The target is a RidA family protein from Alphaproteobacteria.

Target sequence: MVIPTDRAQAAYDQIHYAPARRAGDYLYISGVIAGPRAGEGRDAAAFKDQARRAFRTIEATLKAEGLTFADVTMINSFHVWNGPGFTGSREEQFATFSAAKDEFMPAPHPAWTAVGTTGLLAPDGVVEIQMIAYAPKRGGRR

Starting nanobody, numbered sequentially along the chain: QVQLVESGGGLVQVGGSLRLSCVVSGSNFILSNVGWYRQAPGKRREMVADIDIQFDTTYAGSVKGRFTISRDNAKKTSYLQMNNVKPEDTGVYYCRLHTEGTYWGQGTQVTVSS

In silico complex, binder last:
Amino acid sequence: MVIPTDRAQAAYDQIHYAPARRAGDYLYISGVIAGPRAGEGRDAAAFKDQARRAFRTIEATLKAEGLTFADVTMINSFHVWNGPGFTGSREEQFATFSAAKDEFMPAPHPAWTAVGTTGLLAPDGVVEIQMIAYAPKRGGRR
Amino acid sequence: QVQLVESGGGLVQVGGSLRLSCVVSGSNFILSNVGWYRQAPGKRREMVADIDIQFDTTYAGSVKGRFTISRDNAKKTSYLQMNNVKPEDTGVYYCRLHTEGTYWGQGTQVTVSS
Repeated sequence: MVIPTDRAQAAYDQIHYAPARRAGDYLYISGVIAGPRAGEGRDAAAFKDQARRAFRTIEATLKAEGLTFADVTMINSFHVWNGPGFTGSREEQFATFSAAKDEFMPAPHPAWTAVGTTGLLAPDGVVEIQMIAYAPKRGGRR
Repeated sequence: QVQLVESGGGLVQVGGSLRLSCVVSGSNFILSNVGWYRQAPGKRREMVADIDIQFDTTYAGSVKGRFTISRDNAKKTSYLQMNNVKPEDTGVYYCRLHTEGTYWGQGTQVTVSS
């Protein structure tokens, strides 16, 4: 079980989900929502920064297990195309998300499912990002 | 009907500490972002801190490292711990609940004296 921060511990204790769970040789990483926090913009430029923040959160979880994005074999992204958190087209949102993803996840690329949804648990959430990593039991650190 | 009740305001000396509370009723607190805003006399209301449904926090630059927002979902309550307060922290502090709509409390006065 992976709890990399005090914030993650609070969410574990009060919402009853872990940032990640290891089962066998795989790390199952809970969805991370990208979207505007209080005072943030809702255009493509702001969303790109919000997506980067979500990828950095996932990166911290991977790092706590001695992993990088190279170990990720599956990404699921759940997009709110027409929600209050983003002003722009579906095409612009997806292109912006994809550009942020490419900054963190170069080739070889993981399996990817990207789907639209009417909403996320967070009121202004734009995309929820879930990953599965190949994570054989950690011995030494690379 | 959604109600937000702030408490814990008052007079505090520069460098001191104060803890504000916001008790929420009439909404699904767990599915809401909760924040604290403040308004000094003659100024616009400004964001101080926010904590979302996943416990991710956001702070105004002027309070980072000094203030801590938290939430207790079982008690439907948000807390703002104010440490090392400064004269510029003086104002009315409002609790904000954001879900499908936005709701505000009545505010609690914080006065920082030297």

All structures and outcomes here come from computer prediction and may not reflect real binding.

## Candidate 1: I53S/F55Y

In the binder's CDR2 loop, Ile53 rests against the target's Leu121 and Ala122, while Phe55 covers target helix residues Ala10, Ala11, Gln14 and Ile15. Gain, loss or no change from I53S/F55Y?

A predicted loss, so the starting design remains the parent. No reliable pose emerges. Both mutations bring hydroxyls to largely nonpolar surfaces, which may be costly, but their effects cannot be separated.

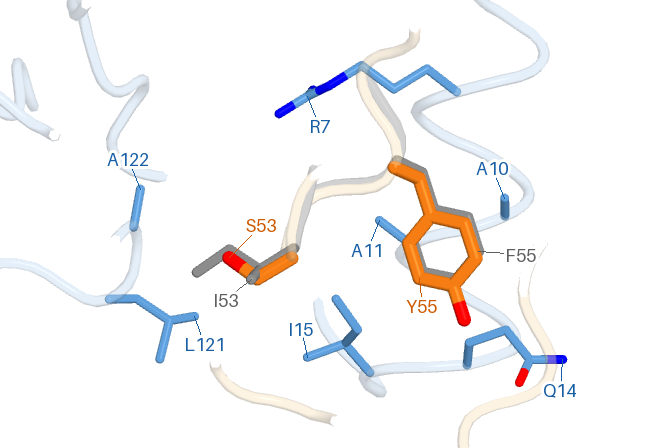
F55Y and I53S near target Ala10, Ile15, Leu121 and Ala122, with old side chains gray, new ones orange and target residues blue. In every panel, a dashed line is a polar contact in that particular model; the text follows the consensus of the predictions, so the two can differ.

## Candidate 2: D50S/F55Y

Binder Asp50, also in CDR2, touches target Ala38, and Phe55 lies on the helix. Is D50S/F55Y likely to make the binder stickier?

No, likely far less sticky. The pose is again uncertain. Tyr55 is common to both setbacks, hinting that its hydroxyl suits the helix poorly, though it is never tested alone.

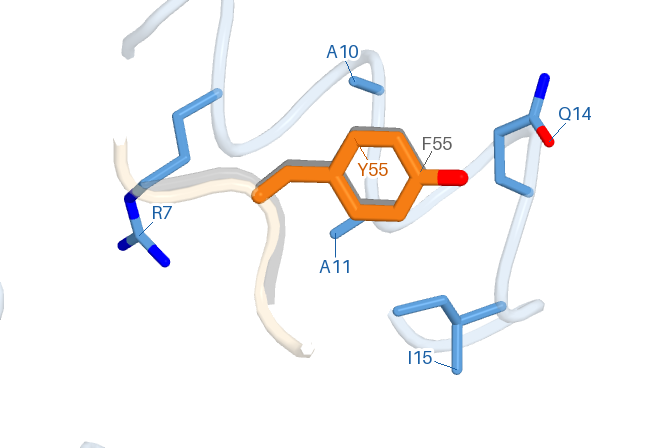
F55Y beside target Ala10, Ala11, Gln14 and Ile15.

## Candidate 3: Q54E

The binder's Gln54, in CDR2, hydrogen-bonds to target Tyr17 and leans on Ile33. What does Q54E do to complex formation?

It is predicted to leave it about the same, and the parent stays. Glu54 instead makes a salt bridge and a backbone hydrogen bond with target Arg7, plausibly an even trade.

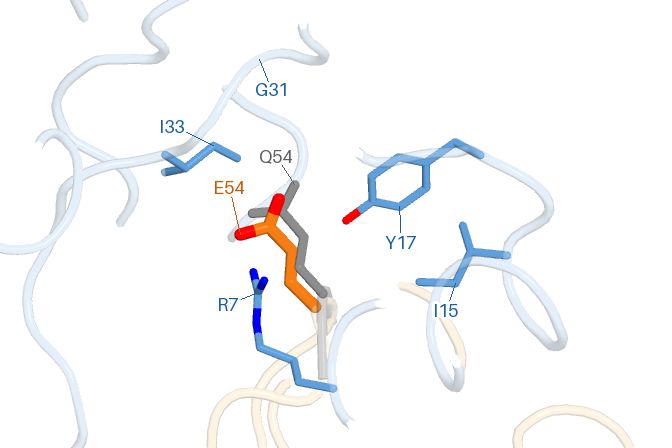
Q54E with target Arg7, Tyr17 and Ile33.

## Candidate 4: D56E

Binder Asp56, further along CDR2, forms salt bridges with target Arg7 and Arg37. Does the D56E variant lose affinity?

No, predicted affinity is roughly preserved, and the parent is kept. Glu56 pairs with the same arginines, whose flexible side chains can probably accommodate the longer acid.

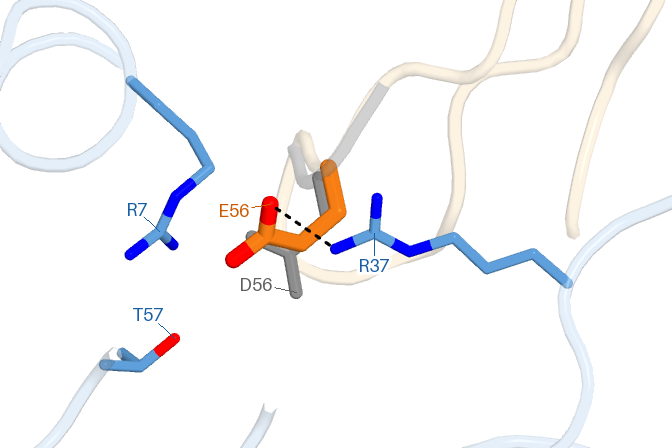
D56E with target Arg7 and Arg37.

## Candidate 5: I53G/Q54M

Binder Ile53 contacts target Leu121 and Ala122, and Gln54 contacts Tyr17 and Ile33. Gain, loss or no change from I53G/Q54M?

Essentially no predicted change, so neither mutation is kept. Gly53 only grazes target Ile15, and Met54 lies against Tyr17 without a hydrogen bond. Either the original contacts are dispensable or one mutation compensates for the other.

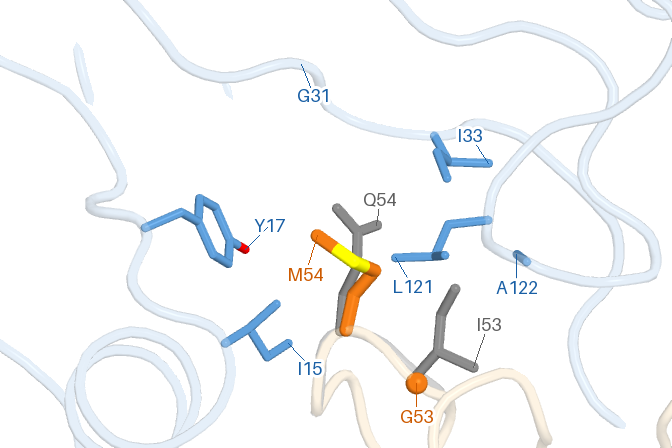
Q54M and I53G near target Ile15, Tyr17, Leu121 and Ala122.

## Candidate 6: D50N/T99N

Binder Asp50 sits against target Ala38, while Thr99, in CDR3, just brushes Pro123. Is D50N/T99N likely to make the binder stickier?

No, likely less sticky. The model cannot place this binder reliably, so contacts offer no explanation. Losing the charge at position 50 might matter, but T99N could equally be responsible.

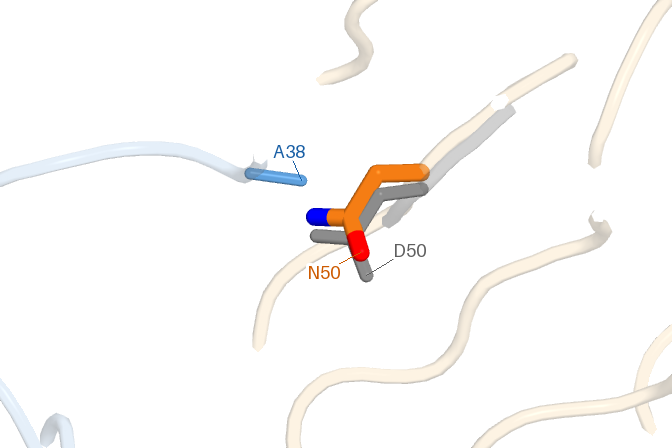
D50N beside target Ala38.

## Candidate 7: F55L/H98Y

Binder Phe55 covers the target helix, and His98, in CDR3, hydrogen-bonds to target Asp124. How does F55L/H98Y affect complex formation?

Complex formation is predicted to be disfavoured, and no dependable pose is found. Leucine offers less surface than phenylalanine, and tyrosine may be too long to reproduce histidine's bond. This pair cannot show which matters.

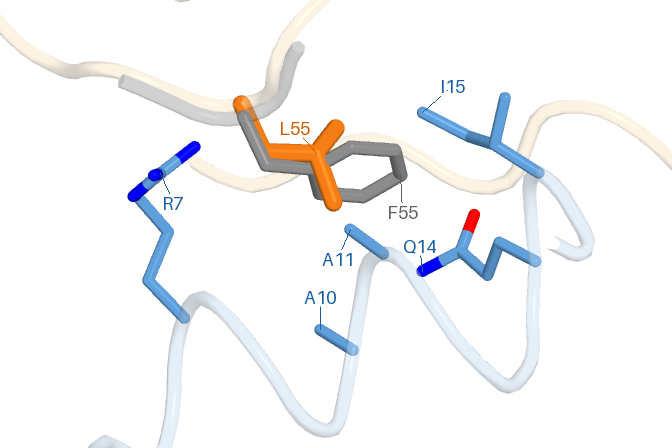
F55L beside target Ala10, Ala11, Gln14 and Ile15.

## Candidate 8: N33R/D56T

The binder's Asn33, in CDR1, touches target Pro123, and Asp56 pairs with Arg7 and Arg37. Does the N33R/D56T variant lose affinity?

Yes, predicted affinity falls sharply. The pose is unresolved. Adding a bulky positive residue while removing an acid may be a poor match for a site bearing arginines.

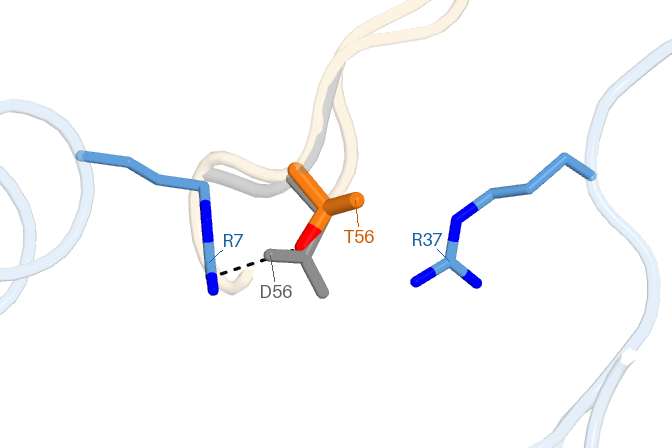
D56T with target Arg7 and Arg37.

## Candidate 9: D56Y

Binder Asp56 lies against target Arg7 and Arg37 and balances their charge. Gain, loss or no change from D56Y?

A predicted gain, and this candidate becomes the parent. Tyr56 still lies against both arginines, although the salt bridges disappear, as does binder Thr57's backbone hydrogen bond to Arg37. Binder Phe55 now also reaches Arg7. An aromatic face can attract arginine's flat, positive end, which may be worth more here than charge pairing.

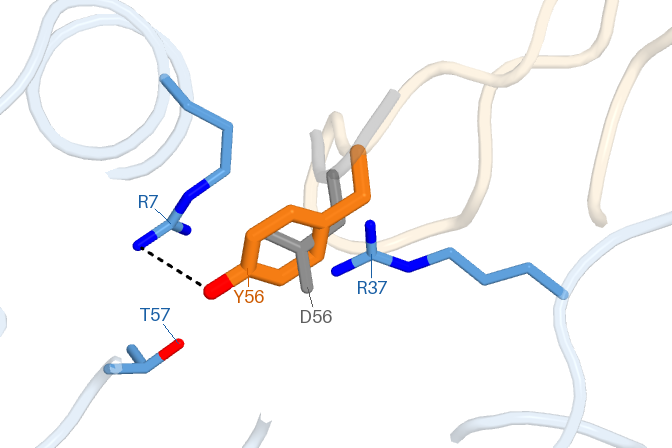
D56Y with target Arg7 and Arg37.

## Candidate 10: Q54E/F55L

In this parent, binder Gln54 has a backbone hydrogen bond with target Arg7 and a hydrogen bond to Tyr17. Phe55 spans Arg7, Ala10, Ala11, Gln14 and Ile15. Is Q54E/F55L likely to make the binder stickier?

Yes, likely stickier, and both mutations join Tyr56 in the parent. Glu54 keeps the hydrogen bonds, while Leu55 touches Arg7, Ala10 and Ile15. Binder Asn33 leaves target Pro123, and framework residues Arg71 and Asn73 lose their backbone hydrogen bonds to target Gln14.

These contacts do not explain the gain, and neither mutation can claim it alone. Since F55L was also part of an earlier loss, its partners evidently matter.

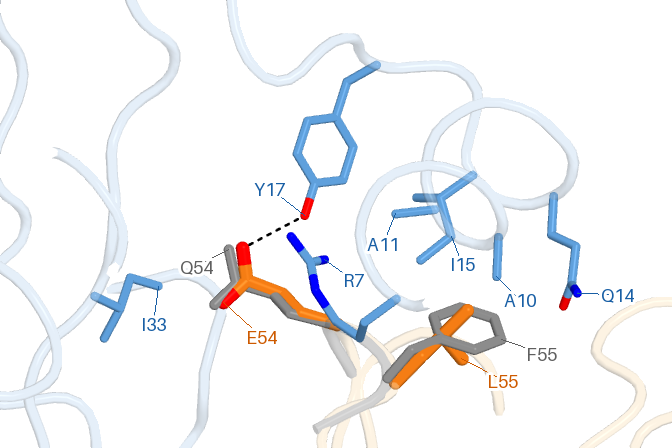
F55L and Q54E near target Arg7, Ala10, Ile15 and Tyr17.

## Candidate 11: Y56L

Binder Tyr56 rests against target Arg7 and Arg37 and, in this parent, hydrogen-bonds to Arg7. What does Y56L mean for complex formation?

It is predicted to be strongly disfavoured. Leu56 touches both arginines but makes no hydrogen bond, and binder Leu55 loses touch with Arg7. Hydrophobic bulk seems insufficient, since leucine offers arginine no ring, hydroxyl or negative charge.

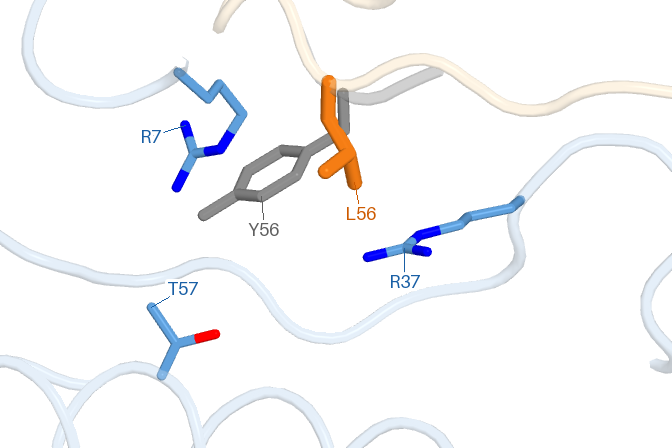
Y56L with target Arg7 and Arg37.

## Candidate 12: I53V/T99S

Binder Ile53 meets target Leu121 and Ala122, and Thr99 skims Pro123. Does the I53V/T99S variant lose affinity?

No, it is predicted to gain affinity, and it becomes the parent. Each side chain is one carbon smaller yet keeps its contacts. Binder Asn33 returns to target Pro123, while binder Leu31 leaves Leu121 and His98 leaves Pro123. The trimming may let the binder settle differently against this target loop, though the credit belongs to the pair.

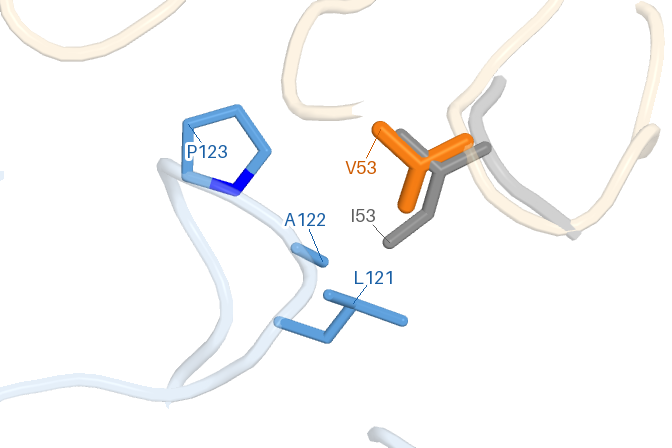
I53V beside target Leu121, Ala122 and Pro123.

## Candidate 13: L55R

Binder Leu55 now nestles against target Ala10, Gln14 and Ile15. Gain, loss or no change from L55R?

A large predicted loss. Arg55 hydrogen-bonds to Gln14 but gives up the nonpolar contacts. Binder Tyr56 loses its bond to Arg7, Val53 leaves Leu121, and framework Met47 leaves Ala38. New contacts from binder Leu31, Thr58 and His98 do not compensate. A positive charge probably suits neither this greasy patch nor nearby target Arg7.

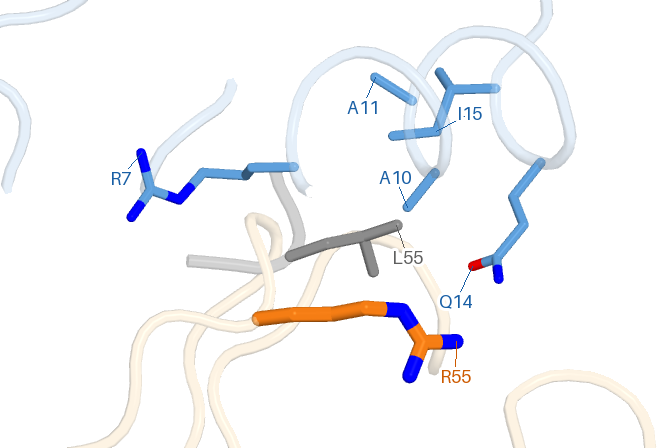
L55R beside target Arg7, Ala10, Gln14 and Ile15.

## Candidate 14: E54Q/Y56E

Binder Glu54 has a backbone hydrogen bond with target Arg7, and Tyr56 bonds to Arg7 while also touching Arg37. Is E54Q/Y56E likely to make the binder stickier?

No, likely less sticky. Gln54 keeps the backbone bond and adds contact with target Ile33, while Glu56 forms salt bridges with the arginines. Because glutamine and glutamate performed alike at position 54 earlier, losing the tyrosine is the likelier cause.

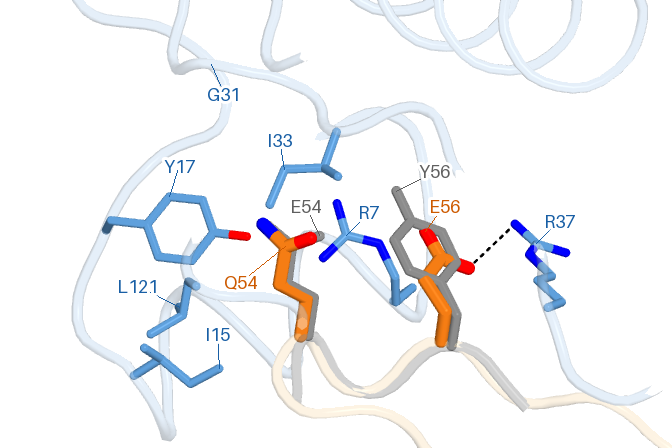
E54Q and Y56E near target Arg7, Ile33 and Arg37.

## Candidate 15: Y56T/S99T

Binder Tyr56 engages target Arg7 and Arg37, while Ser99 makes glancing contact with Pro123. How does Y56T/S99T affect complex formation?

Complex formation is predicted to be disfavoured. Thr56 reaches only Arg37, and Thr99 grazes Pro123 as serine did. Threonine's hydroxyl probably sits on too short a side chain to replace tyrosine's, although S99T may contribute.

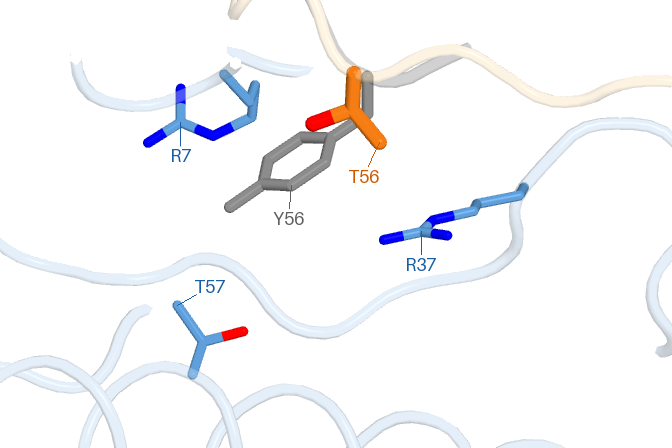
Y56T with target Arg7 and Arg37.

## Candidate 16: N33S/D50L

Binder Asn33 touches target Pro123, and Asp50 touches Ala38. Does the N33S/D50L variant lose affinity?

Yes, a great deal of predicted affinity is lost. Ser33 has no consistent target contact, Leu50 still meets Ala38, and binder Glu54 picks up Ile33. The missing proline contact or the missing charge could be responsible. Every candidate replacing Asn33 or Asp50 has fared worse, but always with a second mutation present.

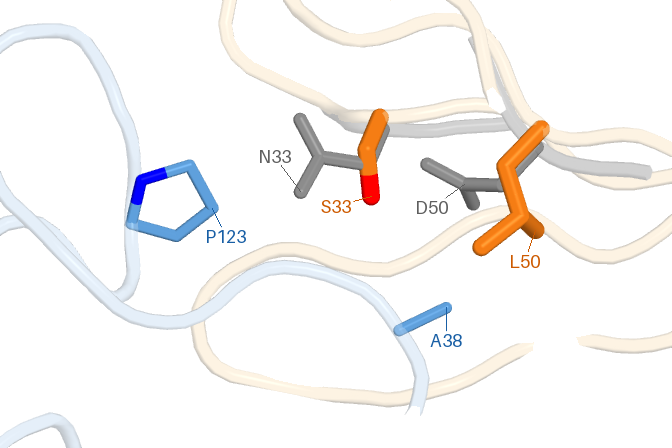
D50L and N33S near target Ala38 and Pro123.

## Candidate 17: Y56D/H98N

Binder Tyr56 contacts target Arg7 and Arg37, and His98 lies against target Asp124 and hydrogen-bonds to it. Gain, loss or no change from Y56D/H98N?

A large predicted loss. Asp56 restores salt bridges with the arginines, and Asn98 keeps the hydrogen bond to Asp124 without the close packing. This fits the earlier preference for tyrosine over aspartate, though losing histidine's ring may add to the cost.

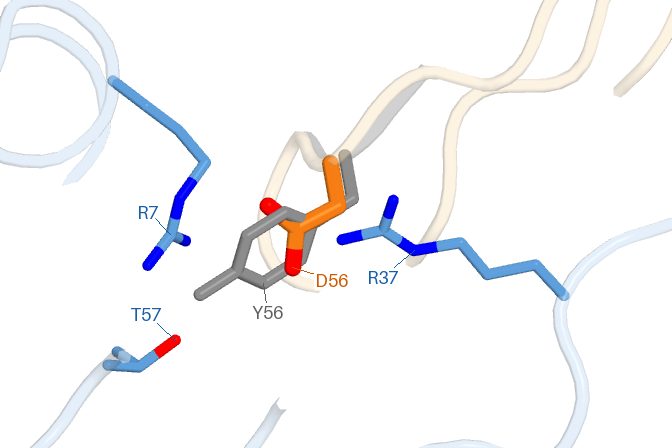
Y56D with target Arg7 and Arg37.

## What the target wants

The best design overall is candidate 12, carrying I53V/Q54E/F55L/D56Y/T99S. It is predicted to bind far better than the starting design, with moderate confidence in its modelled interface.

Final sequence: QVQLVESGGGLVQVGGSLRLSCVVSGSNFILSNVGWYRQAPGKRREMVADIDVELYTTYAGSVKGRFTISRDNAKKTSYLQMNNVKPEDTGVYYCRLHSEGTYWGQGTQVTVSS

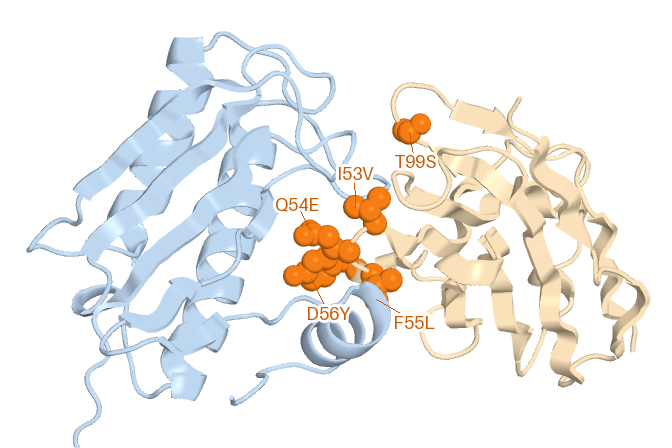
The final complex, with the target pale blue, the binder pale orange and side chains that differ from the start as orange spheres.

CDR2 carries most of the interface. The predictions most clearly favour tyrosine at binder position 56, where its ring and hydroxyl can engage target Arg7 and Arg37. At position 55 they favour a nonpolar side chain against target Ala10, Gln14 and Ile15, with leucine in the best combination. Positions 53 and 54 appear more tolerant: the best design has a compact valine against target Leu121 and Ala122, and a glutamate whose bond to Arg7 involves backbone.

Around this core, the predictions support keeping binder Asn33 against target Pro123, Asp50 against Ala38 and His98 against Asp124, with a small serine at 99, although all of that evidence comes from paired mutations. They argue most firmly against arginine at 55 and leucine at 56. More tentatively, they discourage tyrosine at 55 and trading Tyr56 for threonine or an acid, even one that forms salt bridges.